Designing a minibinder for a Streptomyces NUDIX protein

Our target is a NUDIX domain-containing protein from Streptomyces.

Target sequence: MKERVRAVLITPAHTMLIIRRTVPGRDVYHVLVGGGIEDGDPTPEAALHREIHEEIAGKAHIVRLLGTLADTEREEIQHVYLAEVRTWAFDDRTGSEFTRVDRGTYELVETPLTTPEALAALNLQPPSVLPLIQEVMSEWA

Starting binder sequence: SKVFSLKDNPDQMVAFKALLQKLMQKARERRAEPERRTGGTRQGQIDIRFFAREEQIVRQIYDAVDAGDDAAFAAALALHRQETQRWRALA

Computed backbone of the complex, before any changes:
């Protein structure tokens, strides 16, 4: 069973940082910052801090676990956290605009969290993260 | 603020049970193969113990989900992570 960590990253401007994927032959979609827990990670939270640093050169405060999502087909689970990011420098990331055309591109996007309709339009993958983000938005109302 | 709870998320409990049943069945099948073919070798005995332990831990995760016990769920996942790391170090 593979374990992954993901962050709903909220900026001081109350916007969300996400990764836009553009892959040939597929509609544009977005994913949360994060990745697999590795053997050197002592906890899921440590893995999340490492992924935030690696992907966006970011530093964040992990607020809480929003939920854990199962994917039976992929035999994976994902821990989704709420995190407050203070700094990031996407241009220093090791992710690449140099991906081959057949593997697509990764782009950091800052988006407002205004309405459930705007959130749904992002085509976030997996779609099961949407209820977790909607719960965060409802707490701000 | 609201903290995640298995009891408040029945769709996730159903998804977890399906995943964990699949993993338990795979562990049973993976153990049975060495018992038939390689159980007399050192590697075959290591594999038999690994998959027996894997099934045992995955059953603990399943029981925690079925009970809606968030602390037991987190502890069983941590145990699974530790054992997976230990097995990779032996391979």
């Amino acid at each position: 069973m593979k374990e992954r960590v993901r962050a709903v990253l909220i900026t001081p401007a109350h916007t969300m940082l996400i990764i836009r994927r553009t892959v040939p032959g597929r509609d544009v979609y977005h994913v949360l910052v994060g990745g697999g827990i590795e053997d050197g990670d002592p906890t899921p939270e440590a893995a999340l801090h490492r992924e935030i640093h690696e992907e966006i050169a970011g530093k964040a405060h992990i607020v809480r676990l929003l939920g854990t999502l199962a994917d039976t087909e992929r035999e994976e689970i994902q821990h989704v956290y709420l995190a407050e990011v203070r700094t990031w420098a996407f241009d220093d990331r090791t992710g690449s605009e140099f991906t081959r055309v057949d593997r697509g591109t990764y782009e950091l996007v800052e988006t407002p969290l205004t309405t459930p309709e705007a959130l749904a339009a992002l085509n976030l993958q997996p779609p099961s993260v949407l209820p977790l983000i909607q719960e965060v938005m409802s707490e701000w109302a | 603020s609201k903290v995640f709870s298995l009891k408040d998320n029945p769709d996730q409990m159903v998804a977890f049970k399906a995943l964990l049943q699949k993993l338990m069945q795979k562990a049973r099948e993976r153990r049975a193969e060495p018992e038939r073919r390689t159980g007399g070798t050192r590697q075959g005995q290591i594999d038999i113990r690994f998959f027996a332990r894997e099934e045992q831990i995955v059953r603990q995760i399943y029981d925690a989900v079925d009970a809606g016990d968030d602390a037991a769920f987190a502890a069983a996942l941590a145990l699974h992570r530790q054992e997976t790391q230990r097995w990779r170090a032996l391979a």

Every structure here is computed, and the effect of each edit is judged from a modelled interface rather than measured.

We begin by changing the binder's Arg81 to Ala, and predicted affinity falls sharply. From helix 3, the arginine forms a salt bridge with the target's Glu3 and lies against its Pro44. Alanine holds neither. The binder shifts, and even its Gln12, over on helix 1, lets go of target Leu69 and Ala70. Arg81 thus seems to help position the whole binder, and we keep the starting design.

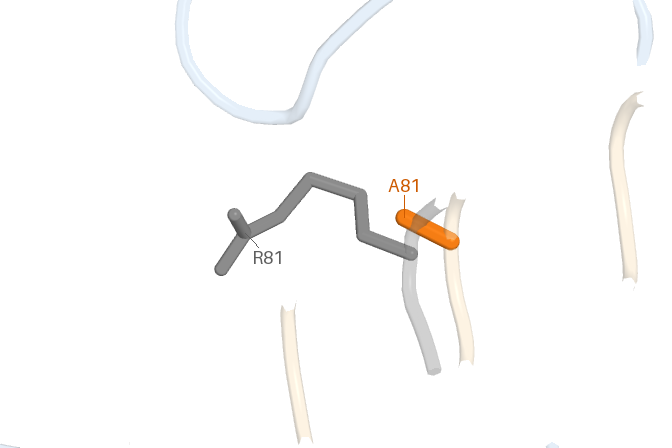
Binder Arg81 to Ala, with the old side chain gray and the new one orange; target residues, blue in other close-ups, are too distant to appear. Each close-up shows one of several predicted models, with close polar atoms joined by dashes; the discussion ignores those that don't recur across predictions.

Next, binder Leu77 to Tyr, also in helix 3, ranks far lower. Leucine rests against target Ile77, whereas with tyrosine the binder cannot be placed reliably. Perhaps the long ring and its hydroxyl need more room than this spot offers.

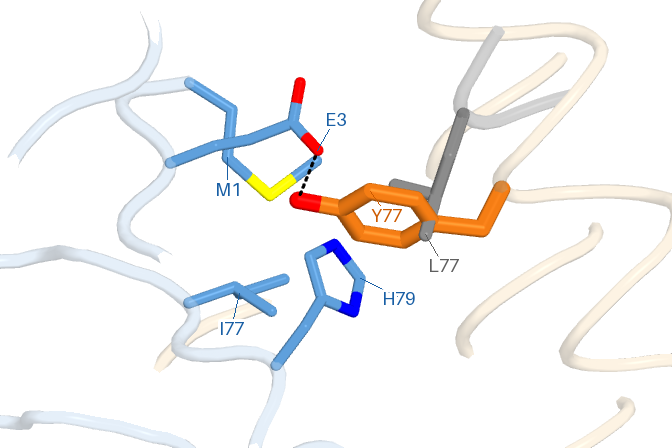
Binder Leu77 to Tyr, beside target Met1, Glu3, Ile77 and His79.

In helix 1, we take binder Leu20 to Asn, and predicted binding is much weaker. Leu20 has no lasting contact with the target, so the contacts do not explain why the pose becomes uncertain. One possibility is that leucine supports the binder's own fold, which a polar residue poorly suited to helices could disturb.

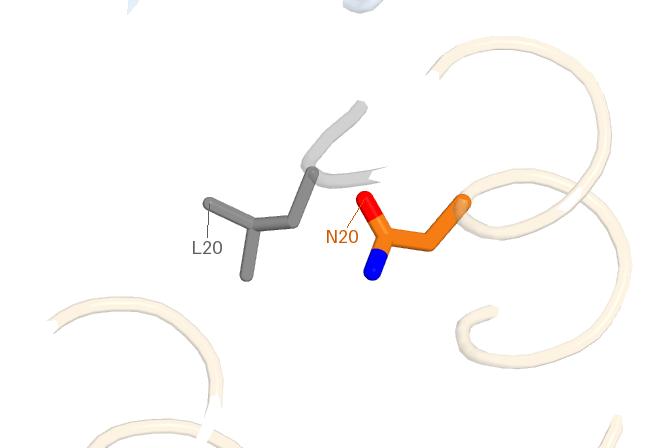
Binder Leu20 to Asn, overlaid on the earlier pose, with no target residue near enough to draw.

Now we pair binder Lys26 to His with Arg81 to Lys. This candidate ranks far below the start and has no dependable pose. Originally, Lys26 in helix 1 forms a salt bridge with target Glu75, as Arg81 does with target Glu3. Histidine is mostly uncharged, and lysine lacks arginine's reach and broad hydrogen-bonding tip, so either edit could be responsible.

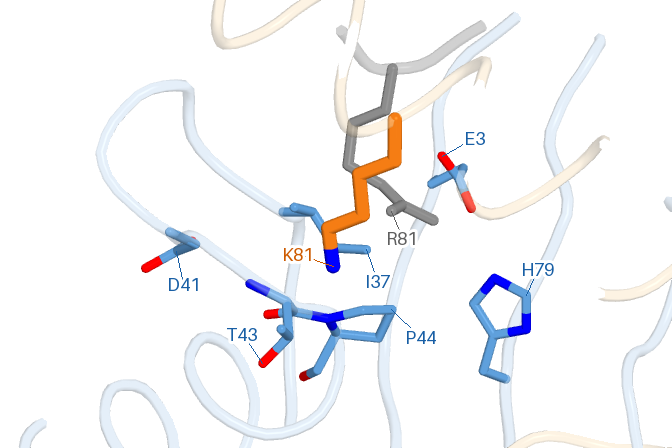
Binder Arg81 to Lys, overlaid on the earlier pose near target Glu3, Ile37 and Pro44.

With binder Phe4 to Thr and Gln85 to Arg, predicted affinity rises. In the opening loop, threonine only grazes target Leu66 and Gly67, where phenylalanine sat snugly. In helix 3, Gln85 hydrogen-bonded to the backbone of target Asp39; arginine makes a salt bridge with that residue and bonds to the backbone of neighbouring Glu38 and Asp41. The backbone of binder Ala15 also gains a hydrogen bond to target Thr72. A positive charge plausibly suits this acidic loop, but we cannot separate the edits. Both go forward in the new running best.

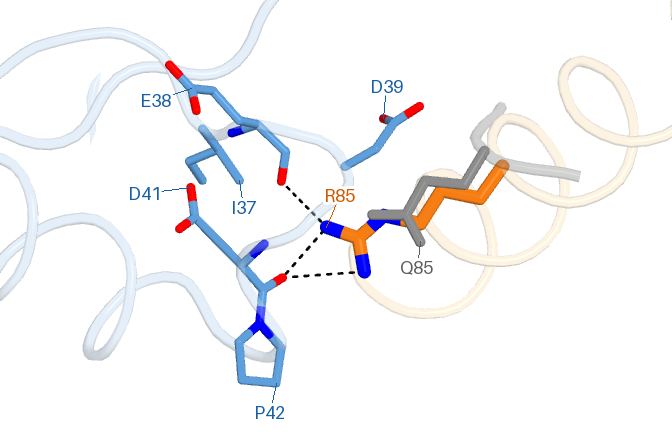
Binder Gln85 to Arg, with target Glu38, Asp39 and Asp41.

On that design, binder Val3 to Asp and Lys22 to Arg leave predicted affinity about level. Aspartate gives up valine's faint touch on target Leu66. Arginine keeps the salt bridge to target Glu75 but loses lysine's hydrogen bond to the backbone of target Thr72. Other contacts rearrange, with binder Gln12 switching its hydrogen bond from target Ala70 to Ser128. The gains and losses may cancel, and neither edit is kept.

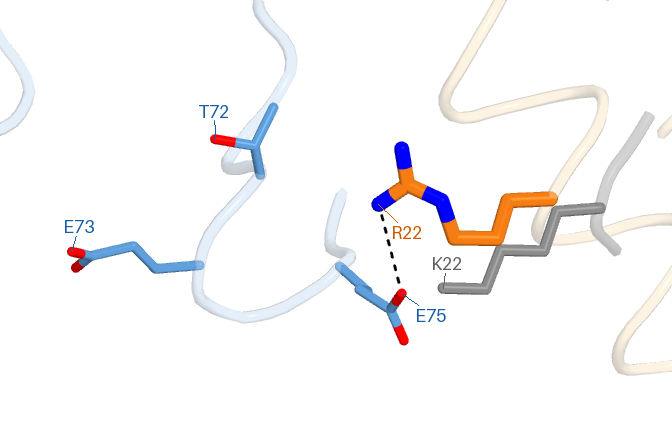
Binder Lys22 to Arg, with target Thr72, Glu73 and Glu75.

Changing binder Ala74 to Tyr makes predicted binding stronger. Alanine made no consistent contact from this helix 3 position. Tyrosine reaches target Leu65 and Thr68 and hydrogen-bonds to the threonine, a natural match of ring and hydroxyl to a partly greasy, partly polar strand. That apparently outweighs the loss of binder Arg81's packing against target Glu3 and binder Arg85's salt bridge to target Asp39. Tyr74 joins the running best.

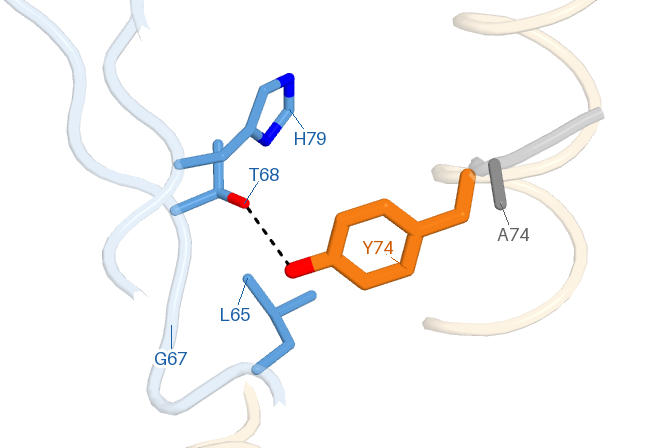
Binder Ala74 to Tyr, with target Leu65, Gly67, Thr68 and His79.

The next candidate combines binder Lys26 to Glu with Arg81 to Tyr, and it ranks far lower. No trustworthy pose emerges, so we reason from the old contacts. Glutamate would put a negative charge beside target Glu75, and tyrosine cannot form the salt bridge to target Glu3. Either or both could do the damage.

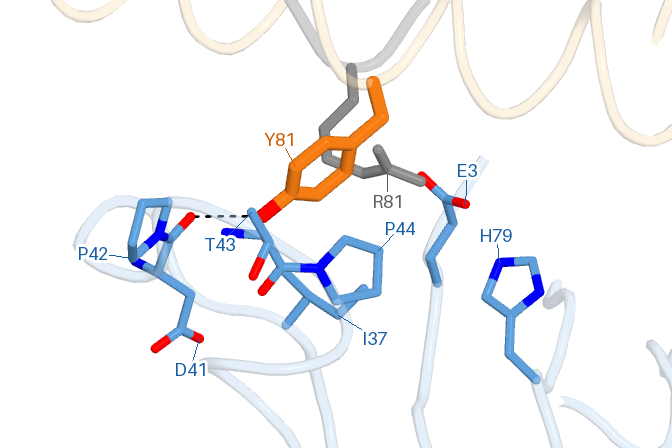
Binder Arg81 to Tyr, with target Glu3, Ile37, Pro44 and His79.

When we change only binder Arg81 to Glu, predicted affinity again falls steeply. The binder's placement is uncertain, but in the old pose an acid would now face target Glu3. Taken with the alanine result, this suggests that the site depends on a long, positive side chain.

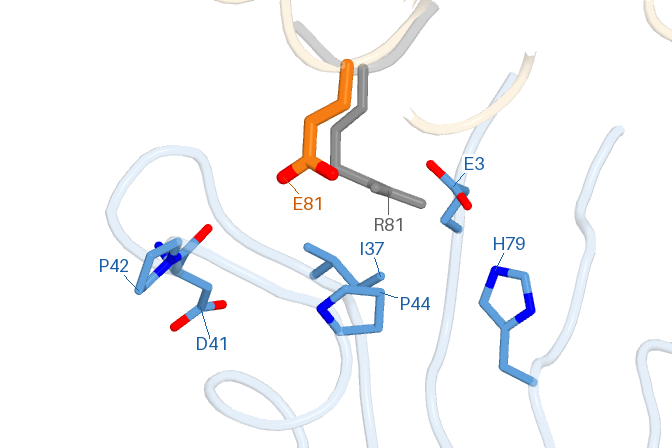
Binder Arg81 to Glu, overlaid on the earlier pose near target Glu3, Asp41 and Pro44.

Binder Lys26 to Arg ranks about the same as the running best. Arginine loses lysine's packing against target Glu75 but preserves the salt bridge, so charge probably matters more here than shape. We stay with lysine.

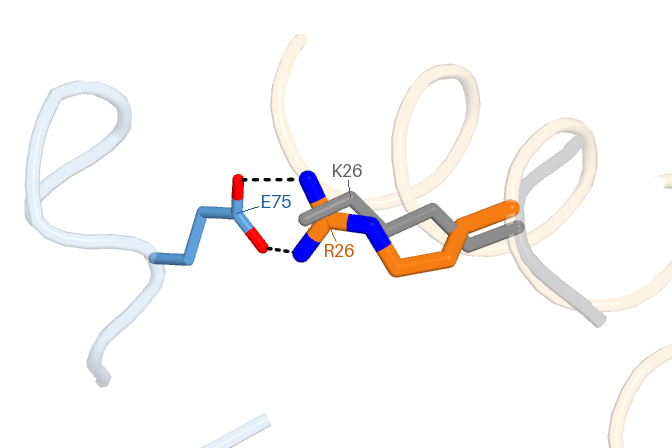
Binder Lys26 to Arg, with target Glu75.

A turn away on helix 1, binder Leu23 to Trp leaves predicted binding essentially unchanged. Both side chains lean on target Met1, and the larger ring finds no new partner. Binder Arg81 regains its packing against target Glu3, while helix 1 loses some contact with target Thr72 and Glu75. The bulk seems merely tolerated, and leucine stays.

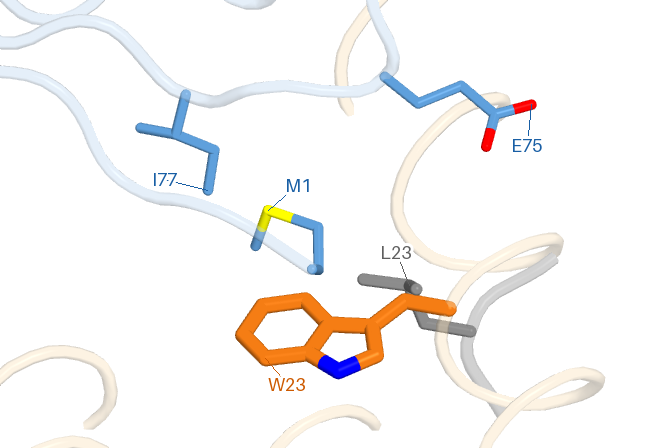
Binder Leu23 to Trp, with target Met1, Glu75 and Ile77.

Now take binder Leu19 to Asp together with Leu23 to Lys. Predicted affinity falls. Lys23 still touches target Met1, but where Leu19 lay against target Thr72 and Glu75, aspartate leaves the threonine and brings its negative charge close to the glutamate. Binder Phe16 also trades target Thr68 for Met1. Repulsion is a reasonable explanation, although the lysine may contribute, and we keep neither edit.

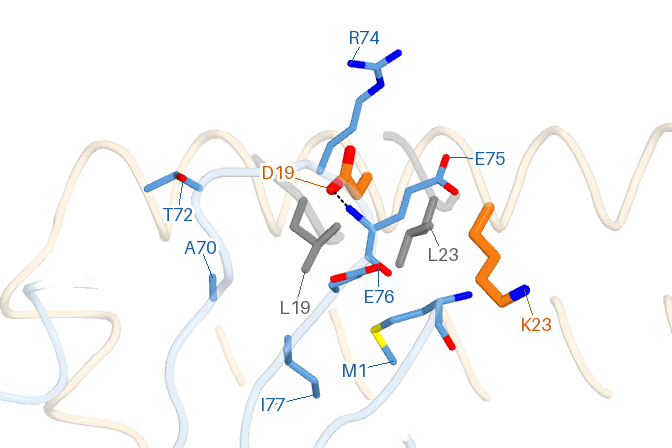
Binder Leu19 to Asp and Leu23 to Lys, with target Met1, Thr72 and Glu75.

Back in the opening loop, binder Thr4 to Trp ranks higher. In the running best, threonine hydrogen-bonds to the backbone of target Leu66. Tryptophan instead spreads across target Leu66, Gly67 and Thr68, where the glycine's lack of a side chain may leave room for a flat ring. Elsewhere, binder Ile61 meets target Met1 and binder Arg81 settles against target Glu3 and Ile37, while some contacts with target Leu65 and Thr72 disappear. Broad coverage of the strand seems worth the trade, and we carry Trp4 forward.

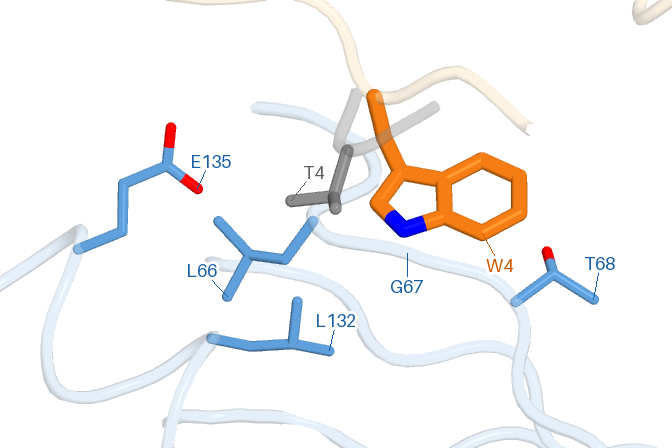
Binder Thr4 to Trp, with target Leu66, Gly67, Thr68 and Leu132.

With binder Leu77 to His, predicted affinity holds steady. By now the leucine only skims the target, and histidine fits against target Glu3 and Ile77 without a clear benefit. Its ring is smaller than tyrosine's, which may be why it is tolerated, although the surrounding design has changed too. We retain leucine.

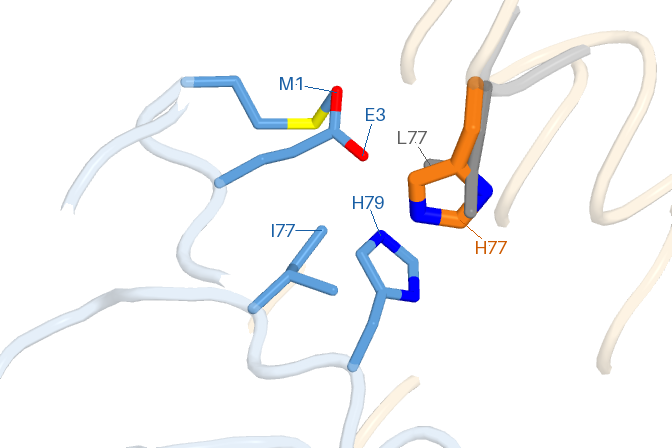
Binder Leu77 to His, with target Met1, Glu3, Ile77 and His79.

Changing binder Lys22 to Asn makes little difference to the ranking. A hydrogen bond replaces the salt bridge to target Glu75, and binder Lys26 gains packing against the same glutamate. The charge at position 22 looks dispensable, perhaps because Lys26 remains. The running best is unchanged.

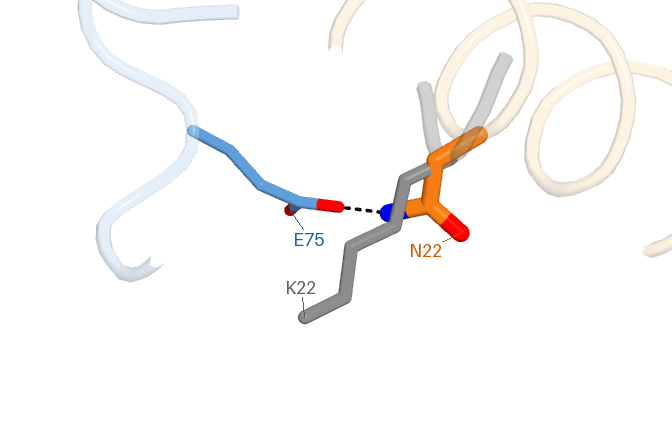
Binder Lys22 to Asn, with target Glu75.

For binder Phe16 to Asp with Leu77 to Val, predicted binding is far weaker. From helix 1, Phe16 covers target Thr68, Leu69, Ala70 and Ile77, and the edited binder finds no convincing pose. Putting a small acid on that largely nonpolar patch is probably costly, but valine is shorter than leucine and less comfortable in a helix, so it may share the blame.

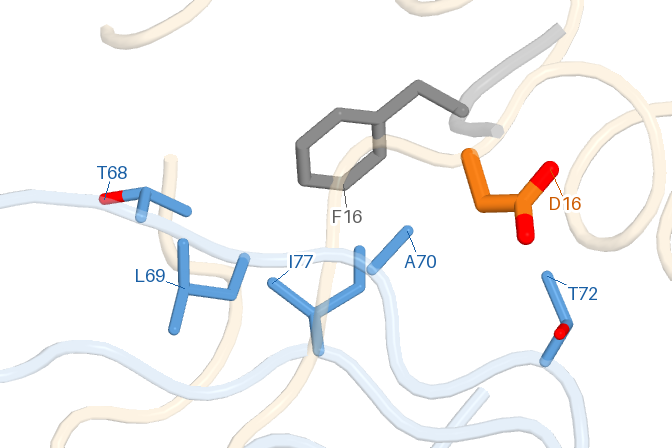
Binder Phe16 to Asp, overlaid on the earlier pose near target Thr68, Leu69, Ala70 and Ile77.

Binder Ala15 to Ile, in helix 1, ranks level with the running best. Alanine just brushes target Ala70 and Thr72, and isoleucine makes firmer contact with Ala70. Meanwhile, binder Lys26 gains packing against target Glu75 and binder Ile61 loses target Met1. The exchange appears neutral, so alanine stays.

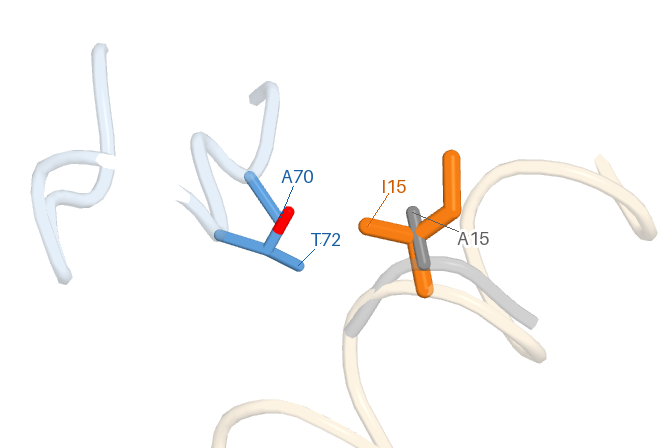
Binder Ala15 to Ile, with target Ala70 and Thr72.

The best design overall therefore carries Trp4, Tyr74 and Arg85 in place of the starting binder's Phe4, Ala74 and Gln85. It ranks far higher than the start, and its interface is predicted with confidence.

Final binder sequence: SKVWSLKDNPDQMVAFKALLQKLMQKARERRAEPERRTGGTRQGQIDIRFFAREEQIVRQIYDAVDAGDDAAFYAALALHRQETRRWRALA

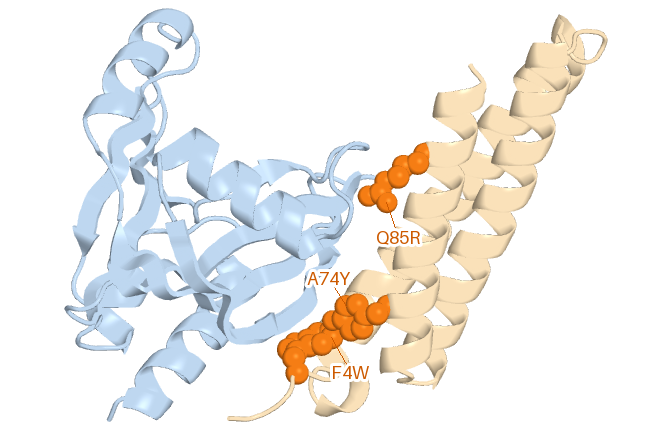
The whole final complex, with the target pale blue, the binder pale orange and the side chains that differ from the start as orange spheres.

So what does this target want from a binder? Along its strand from Leu65 to Ala70, the predictions favor aromatic side chains: tryptophan at binder position 4, a hydrogen-bonding tyrosine at 74 and probably phenylalanine at 16, which was changed only in a pair. Around that patch, they favor positive charges facing the target's acids. That means arginine at binder position 81 for target Glu3, lysine or arginine at 26 for target Glu75 and, less certainly, arginine at 85 alongside the unedited binder Arg88 for the target's Asp39 loop.

The predictions allow some freedom at binder positions 15, 22 and 23, though extra bulk there earns nothing, and they accept leucine or histidine at 77. They argue against tyrosine at 77, against giving up Arg81, and against asparagine in place of Leu20, even though that leucine has no steady contact with the target. On the weaker evidence of paired edits, they also favor keeping acids away from binder positions 16, 19 and 26.